# Reshaping a helical minibinder against an archaeal dephospho-CoA kinase

A surface that mixes leucines and alanines with glutamates and lysines poses an awkward chemical problem. Its nonpolar patches need covering, yet burying a charge or an exposed backbone group costs it the water it was bonded to. This site, formed by helices and neighbouring loops, belongs to the GTP-dependent dephospho-CoA kinase of a Candidatus Bathyarchaeota archaeon, and the sequence used may be just one domain of it.

Target sequence: MFRWRNPCKRGLVENLKVRRLPENLRGKLKKPFGLLLKGLEEALKLIEEERPPAIITVGDRTSRDFAQAGVKVKLFVLDGKVERRVFQPFELPSAKVLKVKNPAGTISMEALNKIKEALEAPEITVLMVEGEEDLLTLPAVAFAPEGALVFYGQPGEGLVAVKVNGEKRAKALSLMESMPEGELEDA

The starting binder, 68 residues long: QQSPEEVARRLERMARYHERNVRFMLRELGKAIRRGDFEIARAVVRLMARNMRETVAEFERVLEEARQ

Computed backbone of the complex, before any changes:
């Protein structure tokens, strides 16, 4: 359970540093950040055509579909519900598992740093998120190598592919920088 | 350093994962063919081939690590 902590100082509770999604940015995030695809089949075609140096998936369904297809995903970003039985056939024999807290409507500094670590590491990583993972698409795009593909589900729209380039990276960084910093009490 | 038993278990998990992926992709290939979507079918076959090569390379890396 996470609680907002405005400038009131306590000193006795460990705090989680975050960037919060302000109301005025919600509209910008309703638009797909990349190419809207009809489904997994178009994603498979895109991967074969682009031959990306890395593939990142954000979201439970996206991650599961890609793992089932044997796509060599560098980084899976999943919420904590992936620990449920539904994802057991999804075992990855060589994957490193990391866990982070990422409260709803935020990008936590912990999650951001683990994404950077995972993208630099040689191993495949499964990042298990306690909270919500959807905003973590932004740091995934910001820190992925040039030419990487980041896949995520856009609510009400479908599967989106972001081809990482200078423009997309700069836009992801700009969006994150416009999210006010804050701290949450980890209760 | 991994023991021979740990290496064997790792390779067995990798093989089971690959087997599941192949079955899934064969179903996707069949669906694409029945729809007449041969552009997708071709992409699926090419991706399967690449996945196989990468899987073999990963097996070789595991074996090389075990020799050292």
């Amino acid at each position: 359970m996470f609680r907002w902590r405005n400038p009131c100082k306590r000193g006795l509770v460990e705090n989680l540093k975050v960037r919060r999604l302000p109301e005025n940015l919600r509209g910008k995030l309703k638009k797909p950040f990349g190419l809207l695809l009809k489904g997994l089949e178009e994603a498979l075609k895109l991967i074969e055509e682009e031959r990306p140096p890395a593939i990142i998936t954000v979201g439970d369904r996206t991650s599961r579909d890609f793992a089932q297809a044997g796509v060599k995903v560098k980084l899976f970003v999943l919420d904590g519900k992936v620990e449920r039985r539904v994802f057991q056939p999804f075992e990855l024999p060589s994957a490193k598992v990391l866990k982070v807290k990422n409260p709803a409507g935020t990008i936590s500094m912990e999650a951001l740093n683990k994404i950077k670590e995972a993208l630099e590491a040689p191993e495949i990583t499964v990042l298990m998120v306690e909270g919500e993972e959807d905003l973590l698409t932004l740091p995934a795009v910001a820190f992925a190598p040039e030419g990487a593909l980041v896949f995520y589900g856009q609510p009400g729209e479908g599967l989106v592919a972001v081809k990482v380039n200078g423009e997309k990276r700069a836009k992801a960084l700009s969006l994150m920088e416009s999210m006010p910093e804050g701290e949450l009490e980890d209760a | 350093q991994q023991s021979p038993e740990e290496v064997a278990r790792r390779l067995e998990r990798m093989a089971r994962y690959h087997e599941r992926n192949v079955r899934f992709m064969l179903r996707e290939l069949g669906k694409a063919i029945r729809r007449g979507d041969f552009e997708i079918a071709r992409a699926v076959v090419r991706l399967m081939a690449r996945n196989m090569r990468e899987t073999v390379a990963e097996f070789e890396r595991v074996l090389e690590e075990a020799r050292q």

Every structure and binding effect described here was computed, and none was measured.

The binder met the target with two helices. From the first, Tyr17 and Asn21 hydrogen-bonded to the target's backbone around Ala67, while Phe24 and Met25 lay against target Leu40, Leu44 and Ala69. The second ran past target Lys45, Glu48 and Lys72. In each round, a script made substitutions in the parent sequence, meaning the best binder so far, and the variant was compared with that parent.

Round 1. The predicted effect of Y17F/A43D on binding was negative. In the parent, binder Tyr17 hydrogen-bonded to the backbone of target Ala67 and rested on Leu92 and Pro93, while binder Ala43 sat against target Lys45. Phenylalanine removed the hydroxyl, and aspartate put a charge where a methyl group had been. Either could have been costly, but the variant could not be placed reliably on the target, so there were no new contacts to judge by. The parent stayed.

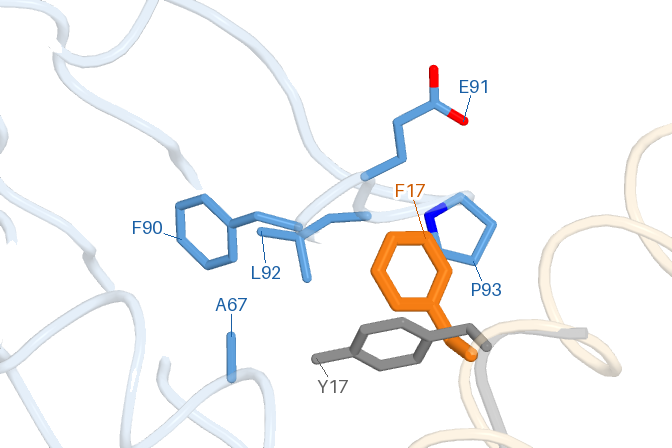
Y17F overlaid on the parent's pose near target Ala67, Leu92 and Pro93, with the old side chain in gray, the new one in orange and target residues in blue. The close-ups each come from a single predicted structure, whose polar contacts are dashed; only those that persist from model to model count as bonds in the text.

Round 2. Binding-wise, the F24A/M25V variant was predicted to be impaired. Binder Phe24 had covered target Leu40, Gln68 and Ala69, and binder Met25 had reached target Leu44 and Ala69. Shortening both side chains probably left this patch poorly covered, although the variant had no dependable binding pose in which to check. Neither substitution was kept.

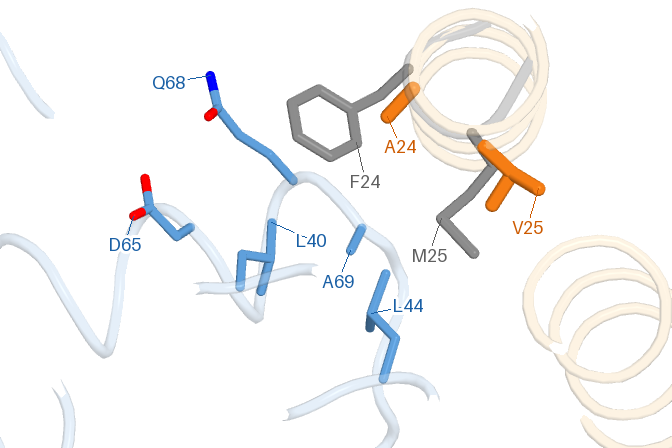
F24A/M25V superimposed on the parent's pose, with target Leu40, Leu44, Gln68 and Ala69.

Round 3. Following A15G/E28L, the target was expected to be bound better than by the parent sequence. Neither binder position had made a steady contact before, and Gly15 still made none. The new Leu28, however, leaned on target Glu41. A leucine can lie along a glutamate's methylene groups without repelling its charge, which makes E28L the likelier contributor, though it was not tested alone. Binder Asn51 also gained a hydrogen bond to the backbone of target Ala69. Both substitutions were carried forward.

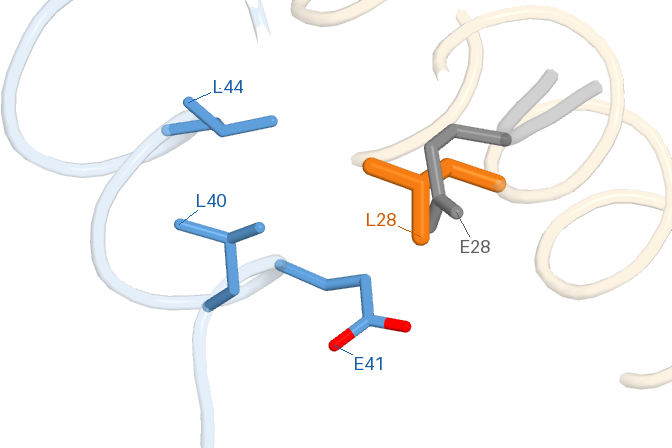
E28L beside target Leu40, Glu41 and Leu44.

Round 4. N21Q/E39K had a strongly positive effect on predicted binding. Binder Asn21 had hydrogen-bonded to the backbone of target Ala67 and Gln68, and the longer Gln21 kept only the bond to Gln68. Binder Lys39 still touched target Lys45, but the salt bridge that Glu39 had made was gone. These local losses do not explain the gain. The binder also shifted on the target, bringing its Tyr17 against target Arg85 and Val86, so the benefit may have come from the new seating as a whole. This variant became the parent.

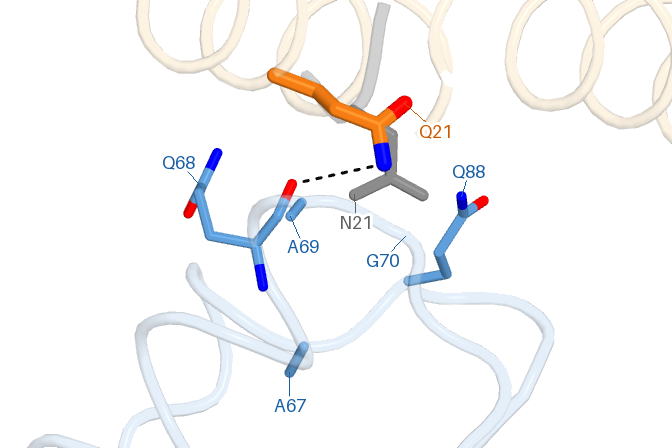
N21Q with the target stretch from Ala67 to Gly70, and target Gln88.

Round 5. In the model, binding of the V44D/R50S variant was severely impaired. Binder Val44 had only grazed target Glu41 and Leu44, while binder Arg50 had hydrogen-bonded to the backbone of target Gly70 and lain along Lys72. An aspartate would be ill suited to a spot between a leucine and another acid, and serine has little of arginine's reach. Both explanations are inferences, since no trustworthy pose emerged. The pair was discarded.

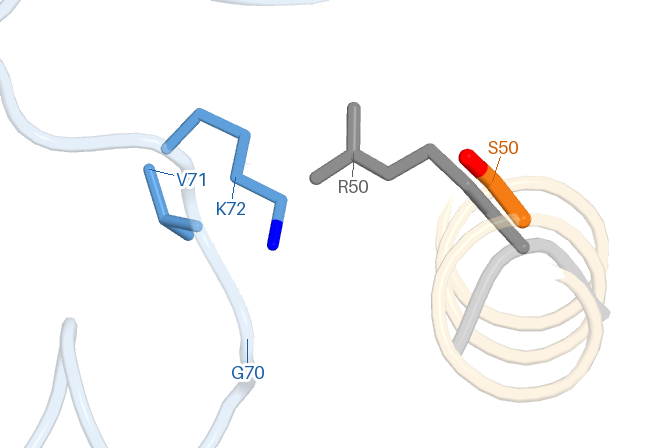
R50S laid over the parent's pose near target Gly70, Val71 and Lys72.

Round 6. With Y17Q/L47F/E54D, the target was predicted to be bound more tightly than by the parent. Binder Tyr17 had hydrogen-bonded to the backbone of target Ala67 and Val86 and lain along the stretch from Arg85 to Pro89, whereas Gln17 merely brushed target Glu91. Binder Asp54 stayed against target Lys72 without the salt bridge of Glu54. The clearest local gain was at binder position 47, where leucine had touched target Leu44 and Ala69 and phenylalanine now spanned Leu44, Glu48 and Val71. A broad ring on this largely nonpolar surface plausibly outweighed the losses. All three substitutions were kept.

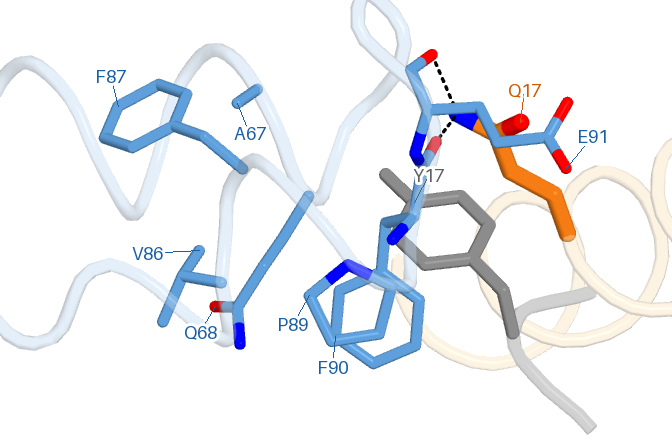
Y17Q with target Ala67, Val86, Pro89 and Glu91 among the surrounding residues.

Round 7. The computed effect of L28E/F47L, which restored two starting residues, was strongly negative. Binder Leu28 had been resting on target Leu40. Glu28 touched Leu40 and Leu44 but brought its negative charge close to target Glu41. Binder Leu47 held on to target Leu44 and lost the ring's contacts with Glu48 and Val71. Charge repulsion and thinner packing may both have contributed, and the parent was retained.

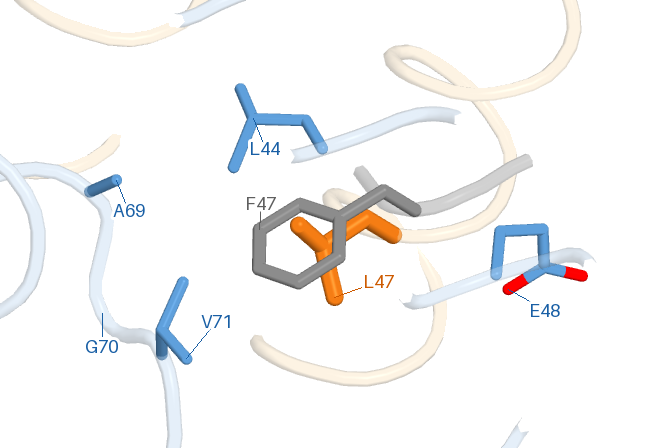
F47L facing target Leu44, Glu48 and Val71.

Round 8. As modelled, the Q21H/F47I variant was impaired in binding. Binder Gln21 had been lying on target Ala69 and Gly70, while His21 touched Gln68 and Gly70 and hydrogen-bonded to the backbone of Ala67. Binder Ile47 reached target Leu44 and Glu48 but not Val71. Isoleucine is hydrophobic too, so the result suggested that size and shape mattered here, although the histidine could have shared responsibility. Neither substitution was adopted.

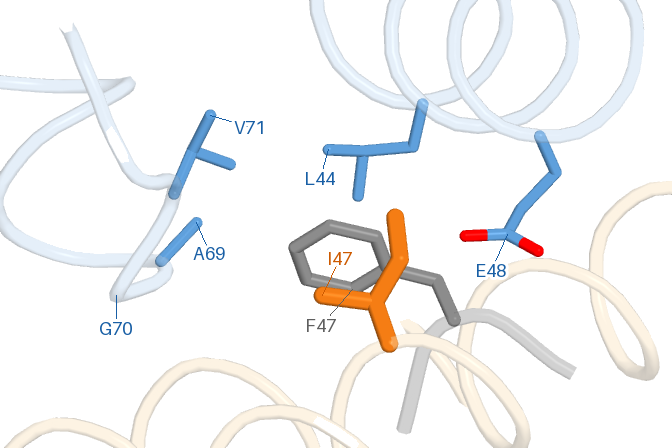
F47I in the region of target Leu44, Glu48 and Val71.

Round 9. Following Q21T/K39D/F47N, the target was expected to be bound far more weakly than by the parent sequence. Binder Thr21 touched target Ala69 and hydrogen-bonded to the backbone of Gln68, and binder Asp39 sat closer against target Lys45 than Lys39 had. Binder Asn47 kept the contact with target Leu44 and bonded to the backbone of Ala69, but gave up Glu48 and Val71. The new hydrogen bonds apparently did not pay for replacing a large nonpolar ring with a small amide. The parent was left as it was.

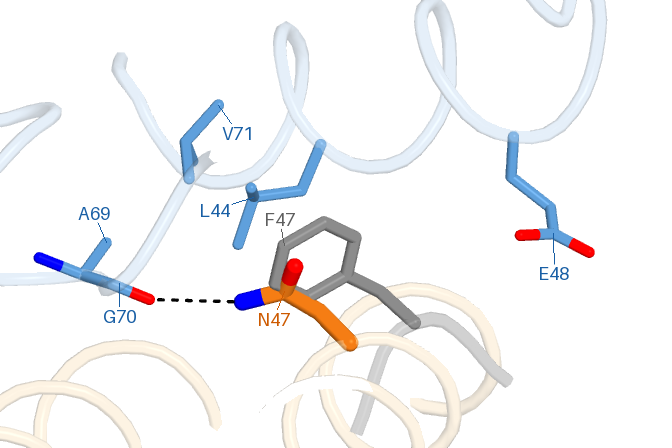
F47N with target Leu44, Glu48, Ala69 and Val71.

Round 10. The effect of F24Y/N51K on predicted binding was about neutral. Binder Tyr24 covered target Leu40, Gln68 and Ala69 just as phenylalanine had, so there seemed to be room for the hydroxyl. Binder Lys51 still touched target Gly70 but lacked the hydrogen bond that Asn51 had made to its backbone. With no clear gain, the substitutions were not carried forward.

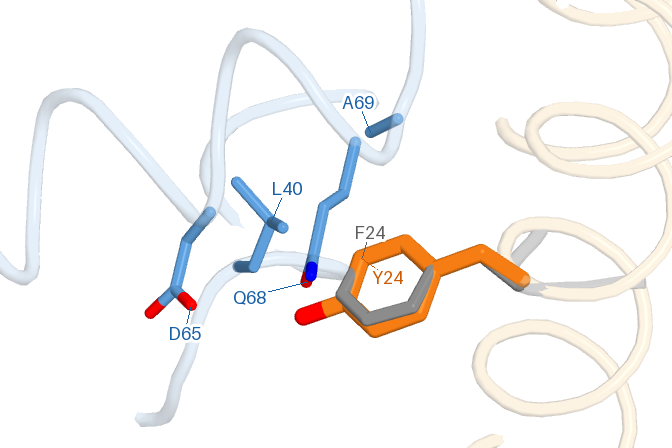
F24Y against target Leu40, Asp65, Gln68 and Ala69.

Round 11. Binding-wise, the F24L/A43I variant was computed to be essentially unchanged. Binder Leu24 kept the ring's contacts with target Leu40, Gln68 and Ala69, suggesting that this position needed nonpolar bulk more than aromatic character. Binder Ile43 extended alanine's contact with target Lys45 to Leu44 and Glu48, while binder Gln21 traded its packing on target Ala69 and Gly70 for a hydrogen bond to the Gln68 backbone. Gains and losses may have cancelled, and the parent stayed.

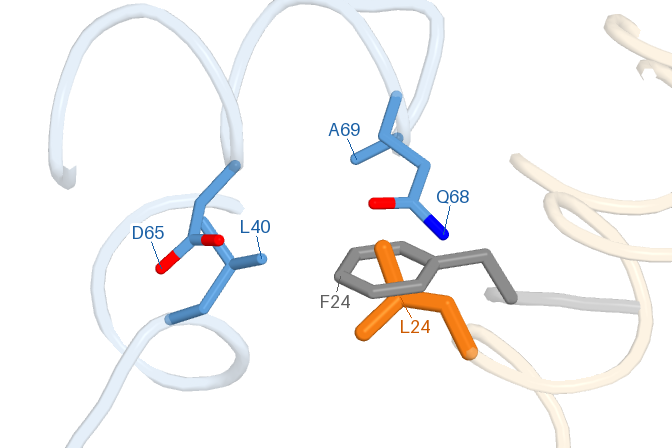
F24L next to target Leu40, Asp65, Gln68 and Ala69.

Round 12. After Q21R/F47L, the target was predicted to be bound much less well than by the parent. Binder Arg21 looked well connected, keeping target Ala69 and Gly70, reaching Phe90 and hydrogen-bonding to the backbone of Ala67 and Gln68. Binder Leu47 touched target Leu44 and Ala69, again missing Glu48 and Val71. Loss of the ring was the feature shared with round 7 and the likelier cause, though confining an arginine may have carried its own cost. Both substitutions were dropped.

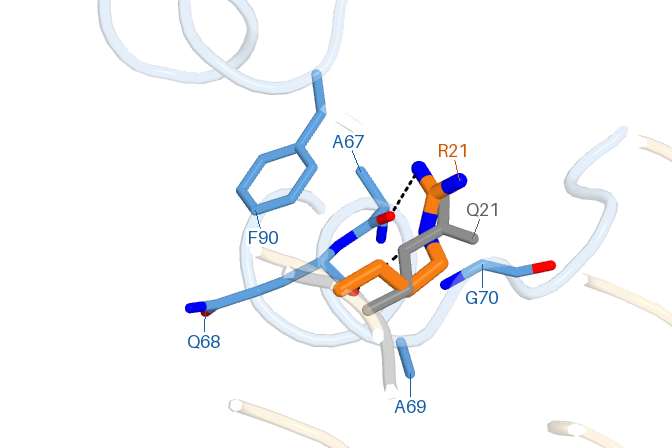
Q21R with target Ala67, Gln68, Ala69, Gly70 and Phe90.

Round 13. M25Q/I40T had a positive effect on modelled binding. Binder Met25 had simply rested on target Ala69, whereas Gln25 hydrogen-bonded to its backbone. Binder Thr40 kept isoleucine's contacts with target Glu41, Glu42 and Lys45, and its hydroxyl may have suited those charged neighbours better. Nearby, binder Arg35 gained a salt bridge to target Glu42, although binder Asp37 lost its own to target Lys38 and came close to that same glutamate. The two substitutions could not be credited separately, and both entered the parent.

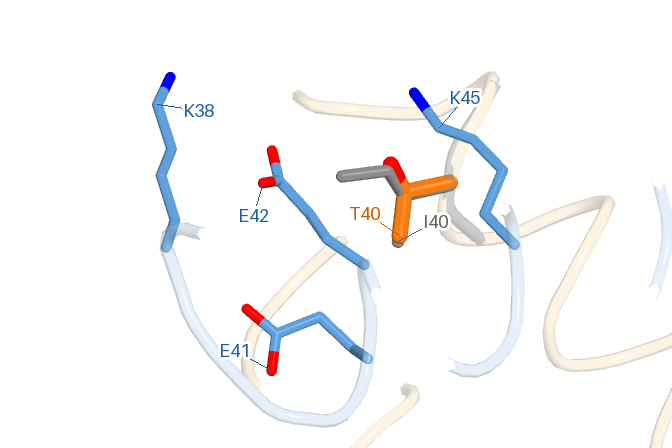
I40T among target Lys38, Glu41, Glu42 and Lys45.

Round 14. Predicted binding of the Q21T/R46N variant was about the same as the parent's. Binder Thr21 only skimmed target Gln68, Ala69 and Gly70, where glutamine had sat firmly on the latter two. At binder position 46, both arginine and asparagine made only glancing contact with target Glu48. This tolerance of threonine suggested that the large drop in round 9 owed more to the other substitutions made there. The parent was retained.

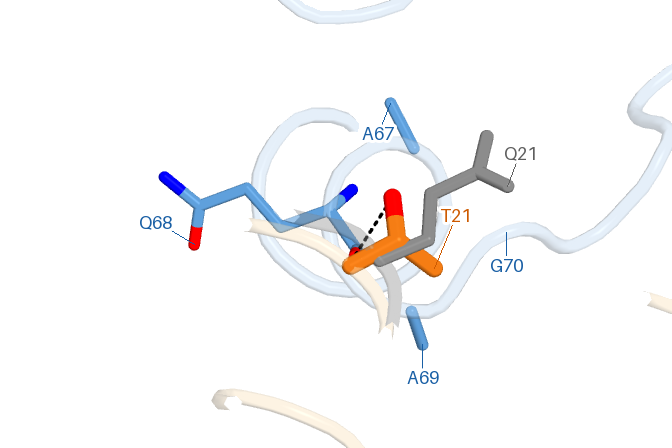
Q21T alongside target Ala67, Gln68, Ala69 and Gly70.

Round 15. Following Q21H/F47I, now made in the newer parent, the target was expected to be bound far worse than by that parent. As in round 8, binder His21 hydrogen-bonded to the backbone of target Ala67 and touched Gln68 and Gly70. Binder Ile47 made only faint contact with target Leu44, Ile47 and Glu48, and none with Val71. Poor filling of the space left by the ring was again a plausible cause, and the pair was not kept.

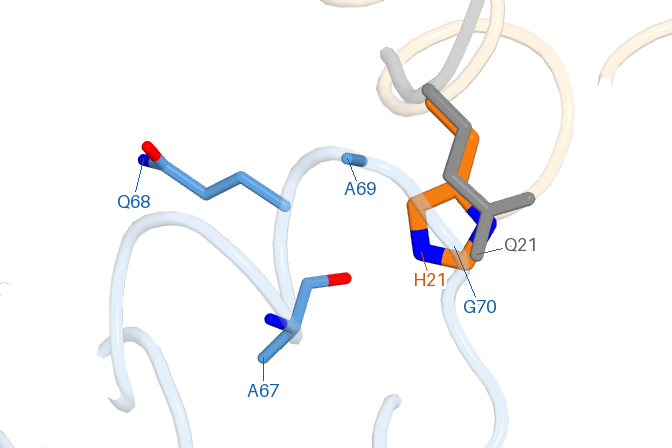
Q21H near target Ala67, Gln68, Ala69 and Gly70.

The best design overall was the one from round 13, carrying A15G/Y17Q/N21Q/M25Q/E28L/E39K/I40T/L47F/E54D. It was predicted to bind far better than the starting binder, and its interface was modelled with confidence.

Final sequence: QQSPEEVARRLERMGRQHERQVRFQLRLLGKAIRRGDFKTARAVVRFMARNMRDTVAEFERVLEEARQ

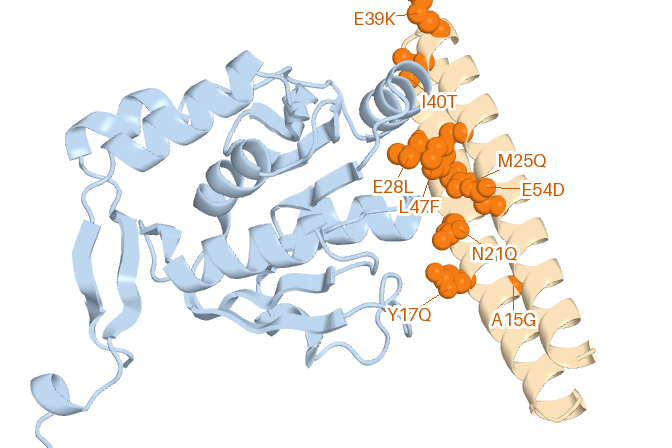
The whole final complex, with the target in pale blue, the binder in pale orange and the side chains that differ from the start as orange spheres.

The predictions favored a nonpolar centre built on binder positions 24, 28, 44 and 47. The most consistent preference was for phenylalanine at 47, spanning target Leu44, Glu48 and Val71. Every variant that replaced it with leucine, isoleucine or asparagine fared worse, although each carried another substitution too. Binder position 24 appeared to need a sizeable hydrophobic side chain over target Leu40 and Ala69, with phenylalanine, tyrosine and leucine all serving. Binder Leu28 and Val44 suited the surface around target Glu41 and Leu44.

Around that centre, the predictions favored polar side chains. Binder Gln25 bonded to the backbone of target Ala69, and Gln21 lay on Ala69 and Gly70, though threonine was tolerated there. Binder Thr40 sat among the target's charges, Lys31 and Arg35 paired with target Glu41, and Arg50 paired with target Glu48. The changes to avoid, judging from variants that each held several, were acids at binder positions 28, 43 and 44, shrinking 24 and 25 together, and giving up the ring at 47, even when new hydrogen bonds came in exchange.